# Reading Mutations in a Minibinder Against a DUF6916 Protein

The target, a DUF6916 domain-containing protein from Flavisolibacter: MEVALQLLTASDFQSQVSKDFSIHFPNEVATAQLVKVVEMPPYANVERKPFSILLQTTQKDHYYQQAIYTIEQPALGSMQIFLVPVECNEAGMQYEAVFS

The starting binder, 73 residues long: QREEAYRAARRLVRKFVRIWRKSPGGLSSKFRIWRAFTRALHKIFSGFGISVVEKQRLAQRFLELLDELIEEQ

This is the structural model for those sequences.
């Protein structure tokens, strides 16, 4: 089930912190854990508060370039969203998405 | 209005190429630059009333341009 991005809020994702997402990368479907949701100050002409999410993978010896990928979560459904690789820690590569 | 947004995005690309040139380099610098650029793009496009879906597509487009120029350096 595909979800409309404009309808999602930070609260929708906060309910899914520590839960698994699937990310459809070009050469694999990776499991990622939602580890953080950060609300940001509202922009002048935006009704929905902007927020970001941080997805933790176990990718240690590779990463995928920033692009729009399909991600899936059972409670939220399927969405296409721009992911940016932002950090590699001891657990693996982290990707960020911004909803504004 | 869309042309103005694209011009602002292209100016942001040039700004971040300069930031990259002044950085220590390496993958850590690229991650920080990609993150900061993406956030700045979202702020710019929100000022022009661009939809959340279109912002995703445009963020990809302009980040690809930035990455291309960074790799040429």

The binder's second and third helices face a target site that includes strand residues Ile68, Phe82, Val84, Val86, Glu96 and Val98, with loop residues Tyr43, Tyr63, Gln66 and Ser100. All structures and outcomes here are computed predictions, not measurements.

Each step mutates the incumbent, the best design so far, and is compared with it. Mutated residues belong to the binder; the partners they contact belong to the target.

## Step 1

Problem: Is Val53→Ala + Gln56→Gly + Ala59→Ser predicted to hold the target more firmly than the incumbent does?

Solution: No, about as firmly, so the incumbent stays. Gly56 gives up glutamine's packing and hydrogen bonds to the Phe82 and Val98 backbone. Ser59 still meets Phe82, and position 53 remains peripheral. New contacts from binder Val52 and Arg57 may compensate.

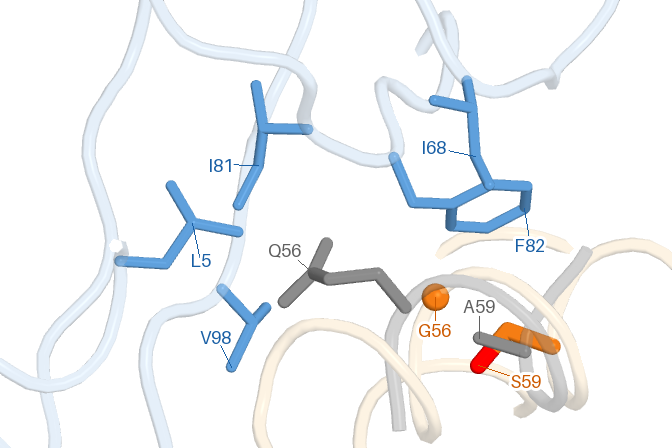
Gln56→Gly and Ala59→Ser near Ile68, Phe82 and Val98, with old side chains gray, new ones orange and target residues blue. Only one of the repeated predictions is pictured each time, with dashes for its possible hydrogen bonds; only those that persist from model to model count as bonds in the text.

## Step 2

Problem: Does Leu27→Arg + Arg35→Lys disrupt the predicted association?

Solution: Yes, it is disrupted. Arg27 still lies against Tyr63, while Lys35 keeps its packing on Val86 and Glu96 but loses the Glu96 salt bridge. Either mutation could be responsible.

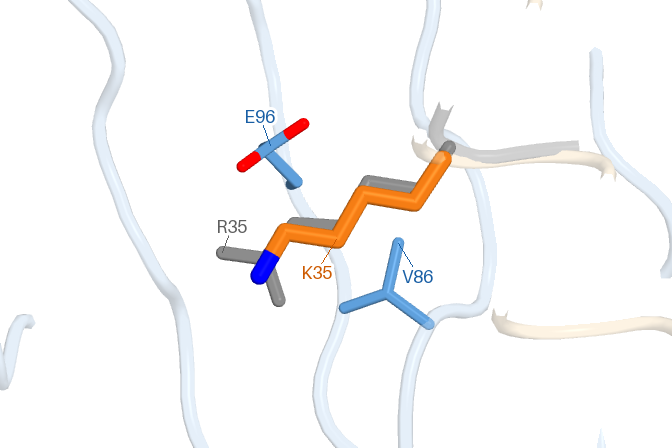
Arg35→Lys beside Val86 and Glu96.

## Step 3

Problem: Does Arg35→Asn weaken or strengthen the modelled association?

Solution: It weakens it greatly. Asparagine retains Val86 but loses Glu96 altogether, probably because a short, neutral side chain neither reaches nor complements that acid.

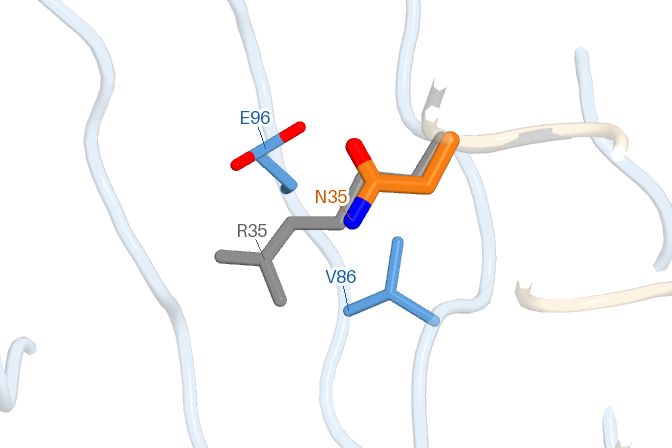
Arg35→Asn beside Val86 and Glu96.

## Step 4

Problem: Plainly put, does Arg35→Trp help or harm predicted binding?

Solution: It harms it severely. Tryptophan touches Val86 and hydrogen-bonds to Glu96, but a rigid, neutral ring seems a poor substitute for a flexible, positive side chain.

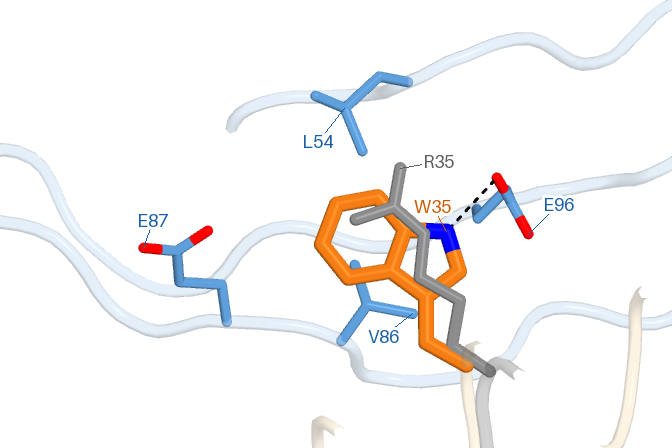
Arg35→Trp among Leu54, Val86, Glu87 and Glu96.

## Step 5

Problem: Does Val52→Thr favour or disfavour computed binding?

Solution: It favours binding and becomes the incumbent. Threonine, shaped like valine, preserves the packing on Leu5 and Gln6. It also brings a hydroxyl, and new hydrogen bonds to Arg48 and the Ser100 backbone likely explain the gain.

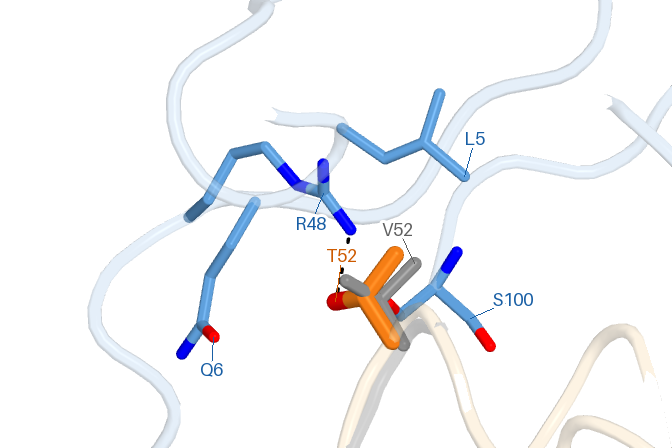
Val52→Thr among Leu5, Gln6, Arg48 and Ser100.

## Step 6

Problem: Should we expect a firmer grip from Leu27→Gly + Arg39→Leu + Leu63→Arg?

Solution: No, a far looser one is predicted. Gly27 leaves Tyr63, and Leu39 merely grazes Val98 where arginine bonded to Glu96 and target Ser52. Arg63 adds a hydrogen bond to Gln66 but puts charge beside Phe82. The blame cannot be apportioned.

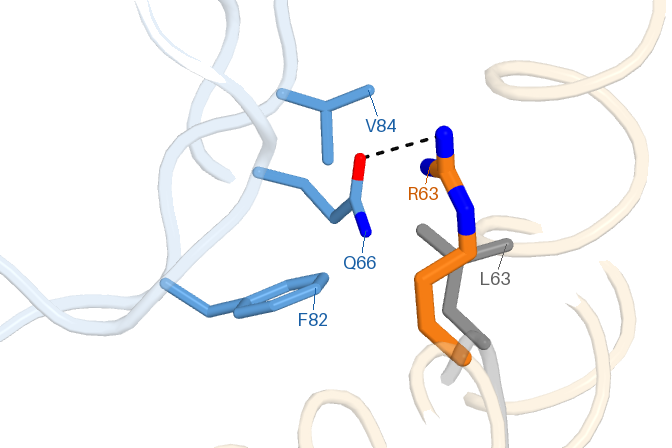
Leu63→Arg near Gln66, Phe82 and Val84.

## Step 7

Problem: Is Arg35→Lys + Asp67→Ser predicted to disrupt association?

Solution: No, association is essentially unaffected, and the incumbent stays. Ser67 keeps aspartate's hydrogen bond to Gln66. Lys35 again loses the salt bridge, so that loss is not always costly; a long, positive side chain near Glu96 may suffice.

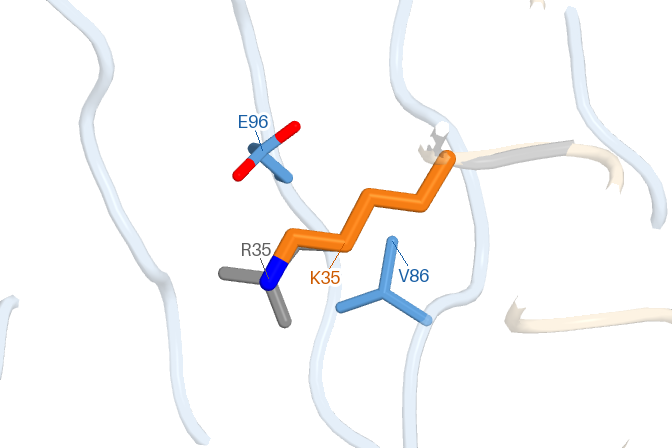
Arg35→Lys next to Val86 and Glu96.

## Step 8

Problem: Does Phe31→Trp + Arg35→Leu + Ala59→Gly weaken or strengthen predicted association?

Solution: It weakens it drastically. The variant has no reliable placement, so its contacts are unknown. Plausibly, tryptophan crowds phenylalanine's spot by Pro85 and Met93, leucine leaves Glu96 unmatched, or glycine loosens the helix over Phe82.

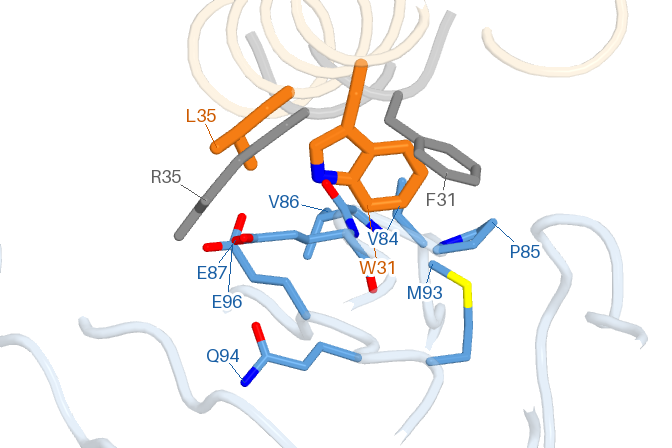
Phe31→Trp and Arg35→Leu, overlaid on the incumbent's pose, near Pro85, Val86, Met93 and Glu96.

## Step 9

Problem: Does Lys55→Ile + Gln56→Arg help or harm modelled binding?

Solution: It harms it badly. Ile55 loses lysine's hydrogen bonds to Ser100, the target's last residue. Arg56 trades backbone bonds with Phe82 and Val98 for one with Gln80 and a salt bridge to Glu2. Since Gly56 is tolerated in step 1, suspicion falls on losing lysine or accommodating arginine's bulk.

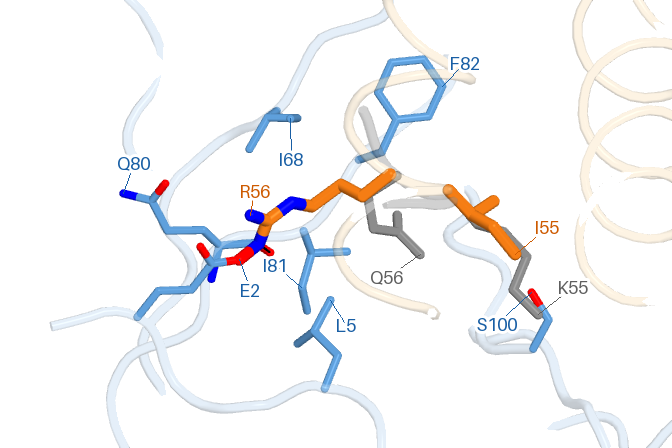
Gln56→Arg and Lys55→Ile near Glu2, Gln80, Phe82 and Ser100.

## Step 10

Problem: Is binding predicted to be favoured or disfavoured by His42→Phe?

Solution: Disfavoured. Phenylalanine still rests on Val98 but cannot make histidine's hydrogen bond to Ser100, and binder Lys55 and Gln56 also shed contacts. Although binder Ser46 picks up a Ser100 bond, position 42 apparently needs polarity.

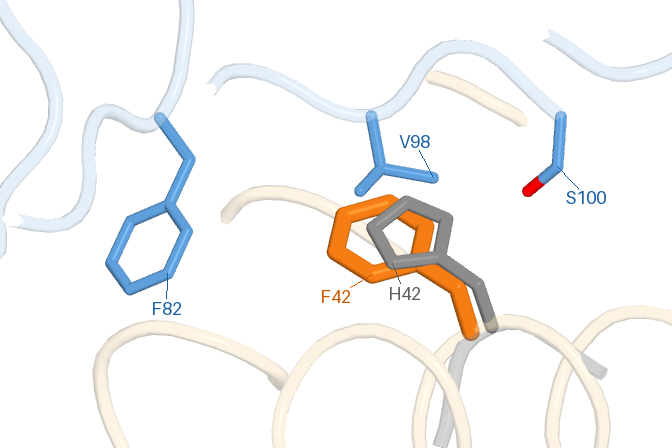
His42→Phe beside Phe82, Val98 and Ser100.

## Step 11

Problem: Would Phe31→Ala + Ala59→Glu leave the target more firmly bound in the model?

Solution: No, much less firmly. Ala31 keeps Val86 but abandons Pro85, Glu87 and Met93, while Glu59 sets a charge against hydrophobic Phe82. Binder Thr38 also loses Phe82 and Val84. Both mutations may contribute.

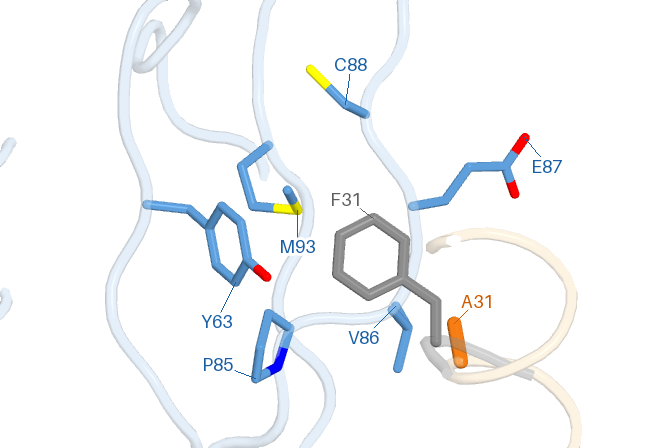
Phe31→Ala near Pro85, Val86, Glu87 and Met93.

## Step 12

Problem: Does Gln60→Ala disrupt the computed association?

Solution: No, it is about the same, and the incumbent stays. Alanine loses Ala67 and the hydrogen bond to the Ile68 backbone, yet still touches Ile68 and Phe82. That bond appears dispensable.

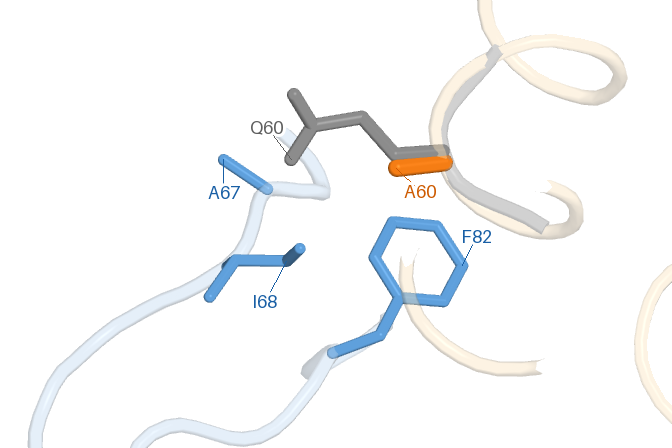
Gln60→Ala beside Ala67, Ile68 and Phe82.

## Step 13

Problem: Is the Phe31→Leu + Arg35→Tyr variant expected to associate more weakly or more strongly?

Solution: Far more weakly. Both new residues keep their predecessors' packing partners, but Tyr35 cannot form the Glu96 salt bridge. Losing that positive charge fits steps 3 and 4, though the smaller Leu31 may also matter.

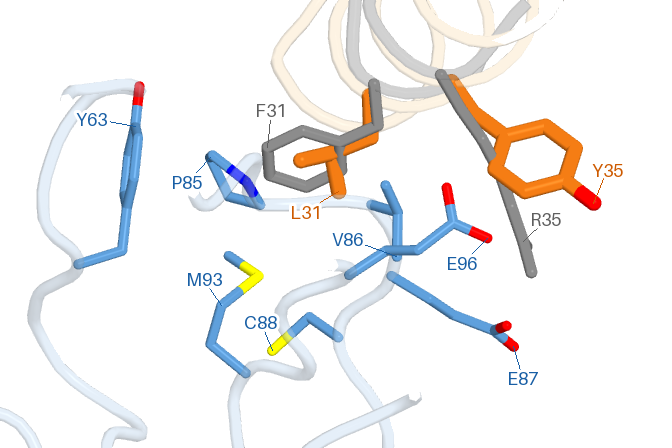
Phe31→Leu and Arg35→Tyr near Pro85, Val86, Met93 and Glu96.

## Step 14

Problem: Does Leu63→Ala + Glu71→Arg help or harm predicted binding?

Solution: It helps, and both mutations are carried forward. Ala63 keeps Gln66 and Phe82 with less bulk, while position 71 has no lasting target contact before or after. Binder Val53 gains packing on Leu5, but binder Gln56 and Gln60 lose some of theirs. The contacts do not explain the improvement.

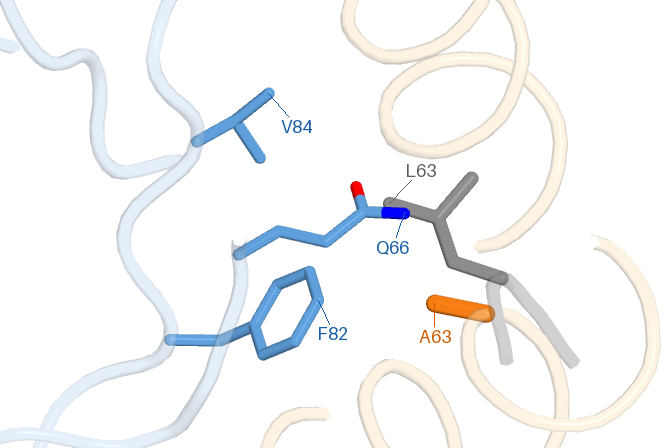
Leu63→Ala near Gln66, Phe82 and Val84.

## Step 15

Problem: Does Phe16→His + Arg39→His + Lys43→Glu favour or disfavour modelled binding?

Solution: It favours binding, giving a new incumbent. His39 exchanges arginine's Glu96 salt bridge and bond to target Ser52 for a Glu96 hydrogen bond and packing on Met40, Glu96 and Val98. Glu43 still meets Tyr43, and position 16 stays off the interface. The compact, polar ring is a plausible cause, but is not tested alone.

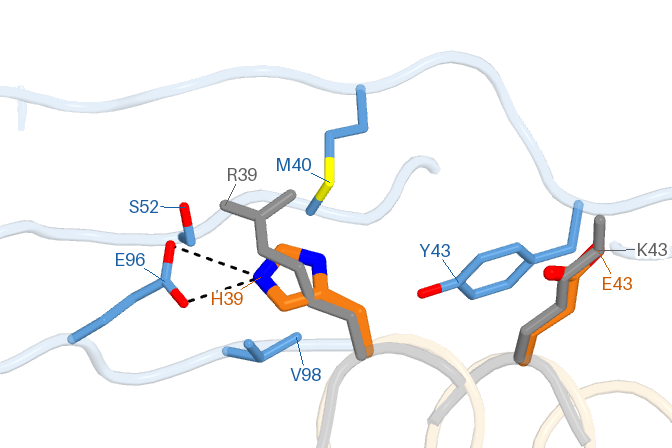
Arg39→His and Lys43→Glu near Met40, Tyr43, Glu96 and Val98.

## Step 16

Problem: Is the target predicted to be held more firmly with His39→Phe + His42→Leu?

Solution: No, far less firmly. Phe39 keeps its packing and Leu42 still touches Val98, but their hydrogen bonds to Glu96 and Ser100, respectively, disappear. As in step 10, hydrophobic contact alone seems insufficient here.

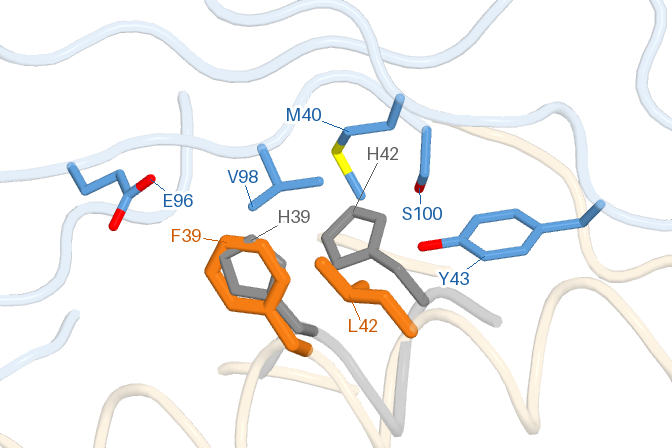
His39→Phe and His42→Leu near Met40, Glu96, Val98 and Ser100.

## Step 17

Problem: Does Arg35→Met + Asp67→Gln disrupt the modelled association?

Solution: Yes, severely. The binder's position is too uncertain to read contacts from. Asp67 has no stable partner in the incumbent, so the likelier cause is methionine, which is long but offers Glu96 no charge.

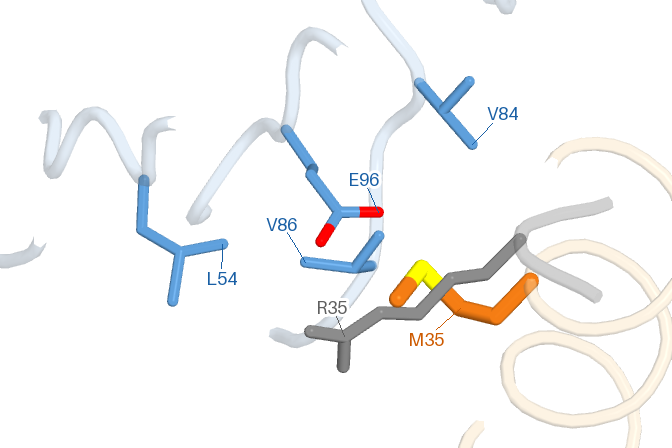
Arg35→Met, overlaid on the incumbent's pose, near Val84, Val86 and Glu96.

## Step 18

Problem: Does Leu27→Tyr + Arg35→Glu + Thr38→Gln weaken or strengthen computed association?

Solution: It weakens it greatly. Glu35 places a negative charge near Glu96, probably turning attraction into repulsion. Tyr27 only brushes Tyr63, Gln38 adds Val98 to its partners Phe82 and Val84, and binder Trp34 loses much of its packing. No single mutation is isolated.

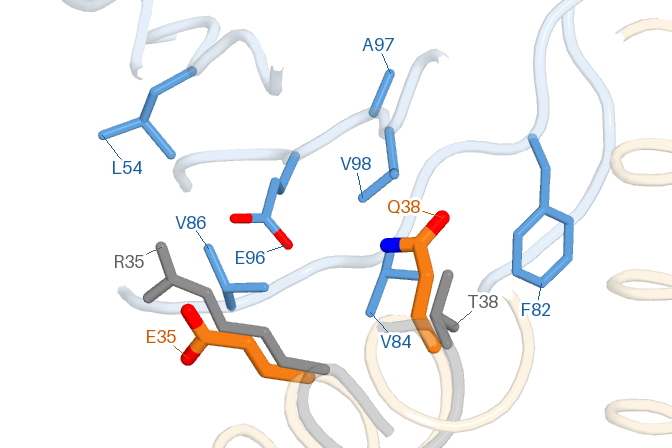
Thr38→Gln and Arg35→Glu near Phe82, Val84, Glu96 and Val98.

## Step 19

Problem: Does Trp34→Phe + Glu43→Lys help or harm expected binding?

Solution: Neither, really, so the incumbent stays. Phe34 keeps Gln66 but loses Tyr63, Gln65 and Pro85, and Lys43 meets Tyr43 as glutamate does. The lost contacts would not have suggested so little change.

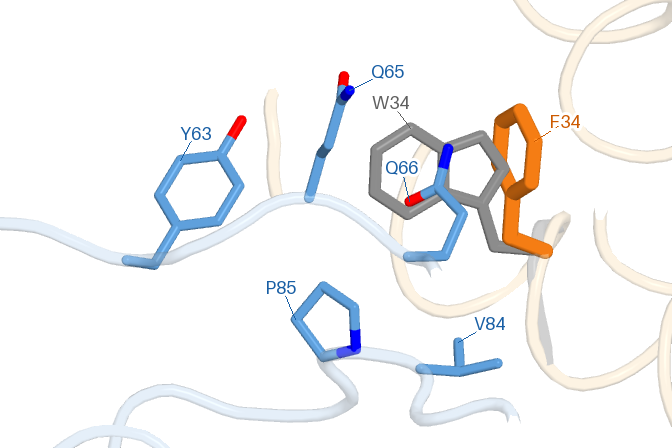
Trp34→Phe near Tyr63, Gln65, Gln66 and Pro85.

## The best design

The step 15 design is best overall, with a confidently modelled interface and far better predicted binding than the start. It carries Phe16→His + Arg39→His + Lys43→Glu + Val52→Thr + Leu63→Ala + Glu71→Arg.

Its sequence: QREEAYRAARRLVRKHVRIWRKSPGGLSSKFRIWRAFTHALHEIFSGFGISTVEKQRLAQRFAELLDELIREQ

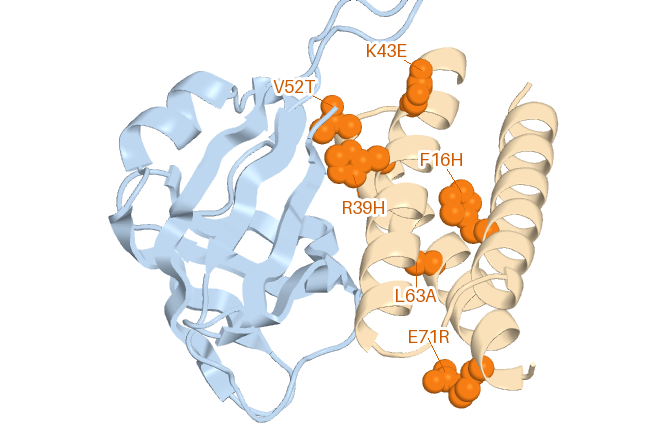
The whole final complex, with the target pale blue, the binder pale orange and side chains that differ from the start as orange spheres.

## What this target wants

The predictions favour a long, positive side chain at binder position 35, facing target Glu96. Arginine is the safest, and lysine is tolerated in one combination. Every variant with a neutral or acidic residue there fares far worse.

They also favour polar groups that pack and hydrogen-bond: binder Thr52 by target Arg48 and Ser100, binder His42 by Ser100 and, less certainly, binder His39 by Glu96. Binder Phe31, against target Pro85, Val86 and Met93, and binder Lys55, by Ser100, look worth keeping, although neither is mutated alone. Small residues at binder positions 59 and 63 appear to suit target Phe82, while positions 34, 43 and 60 allow some latitude.

The predictions argue against removing the positive charge at binder position 35, against purely hydrophobic residues at 39 and 42 and, tentatively, against charges at 59 and 63.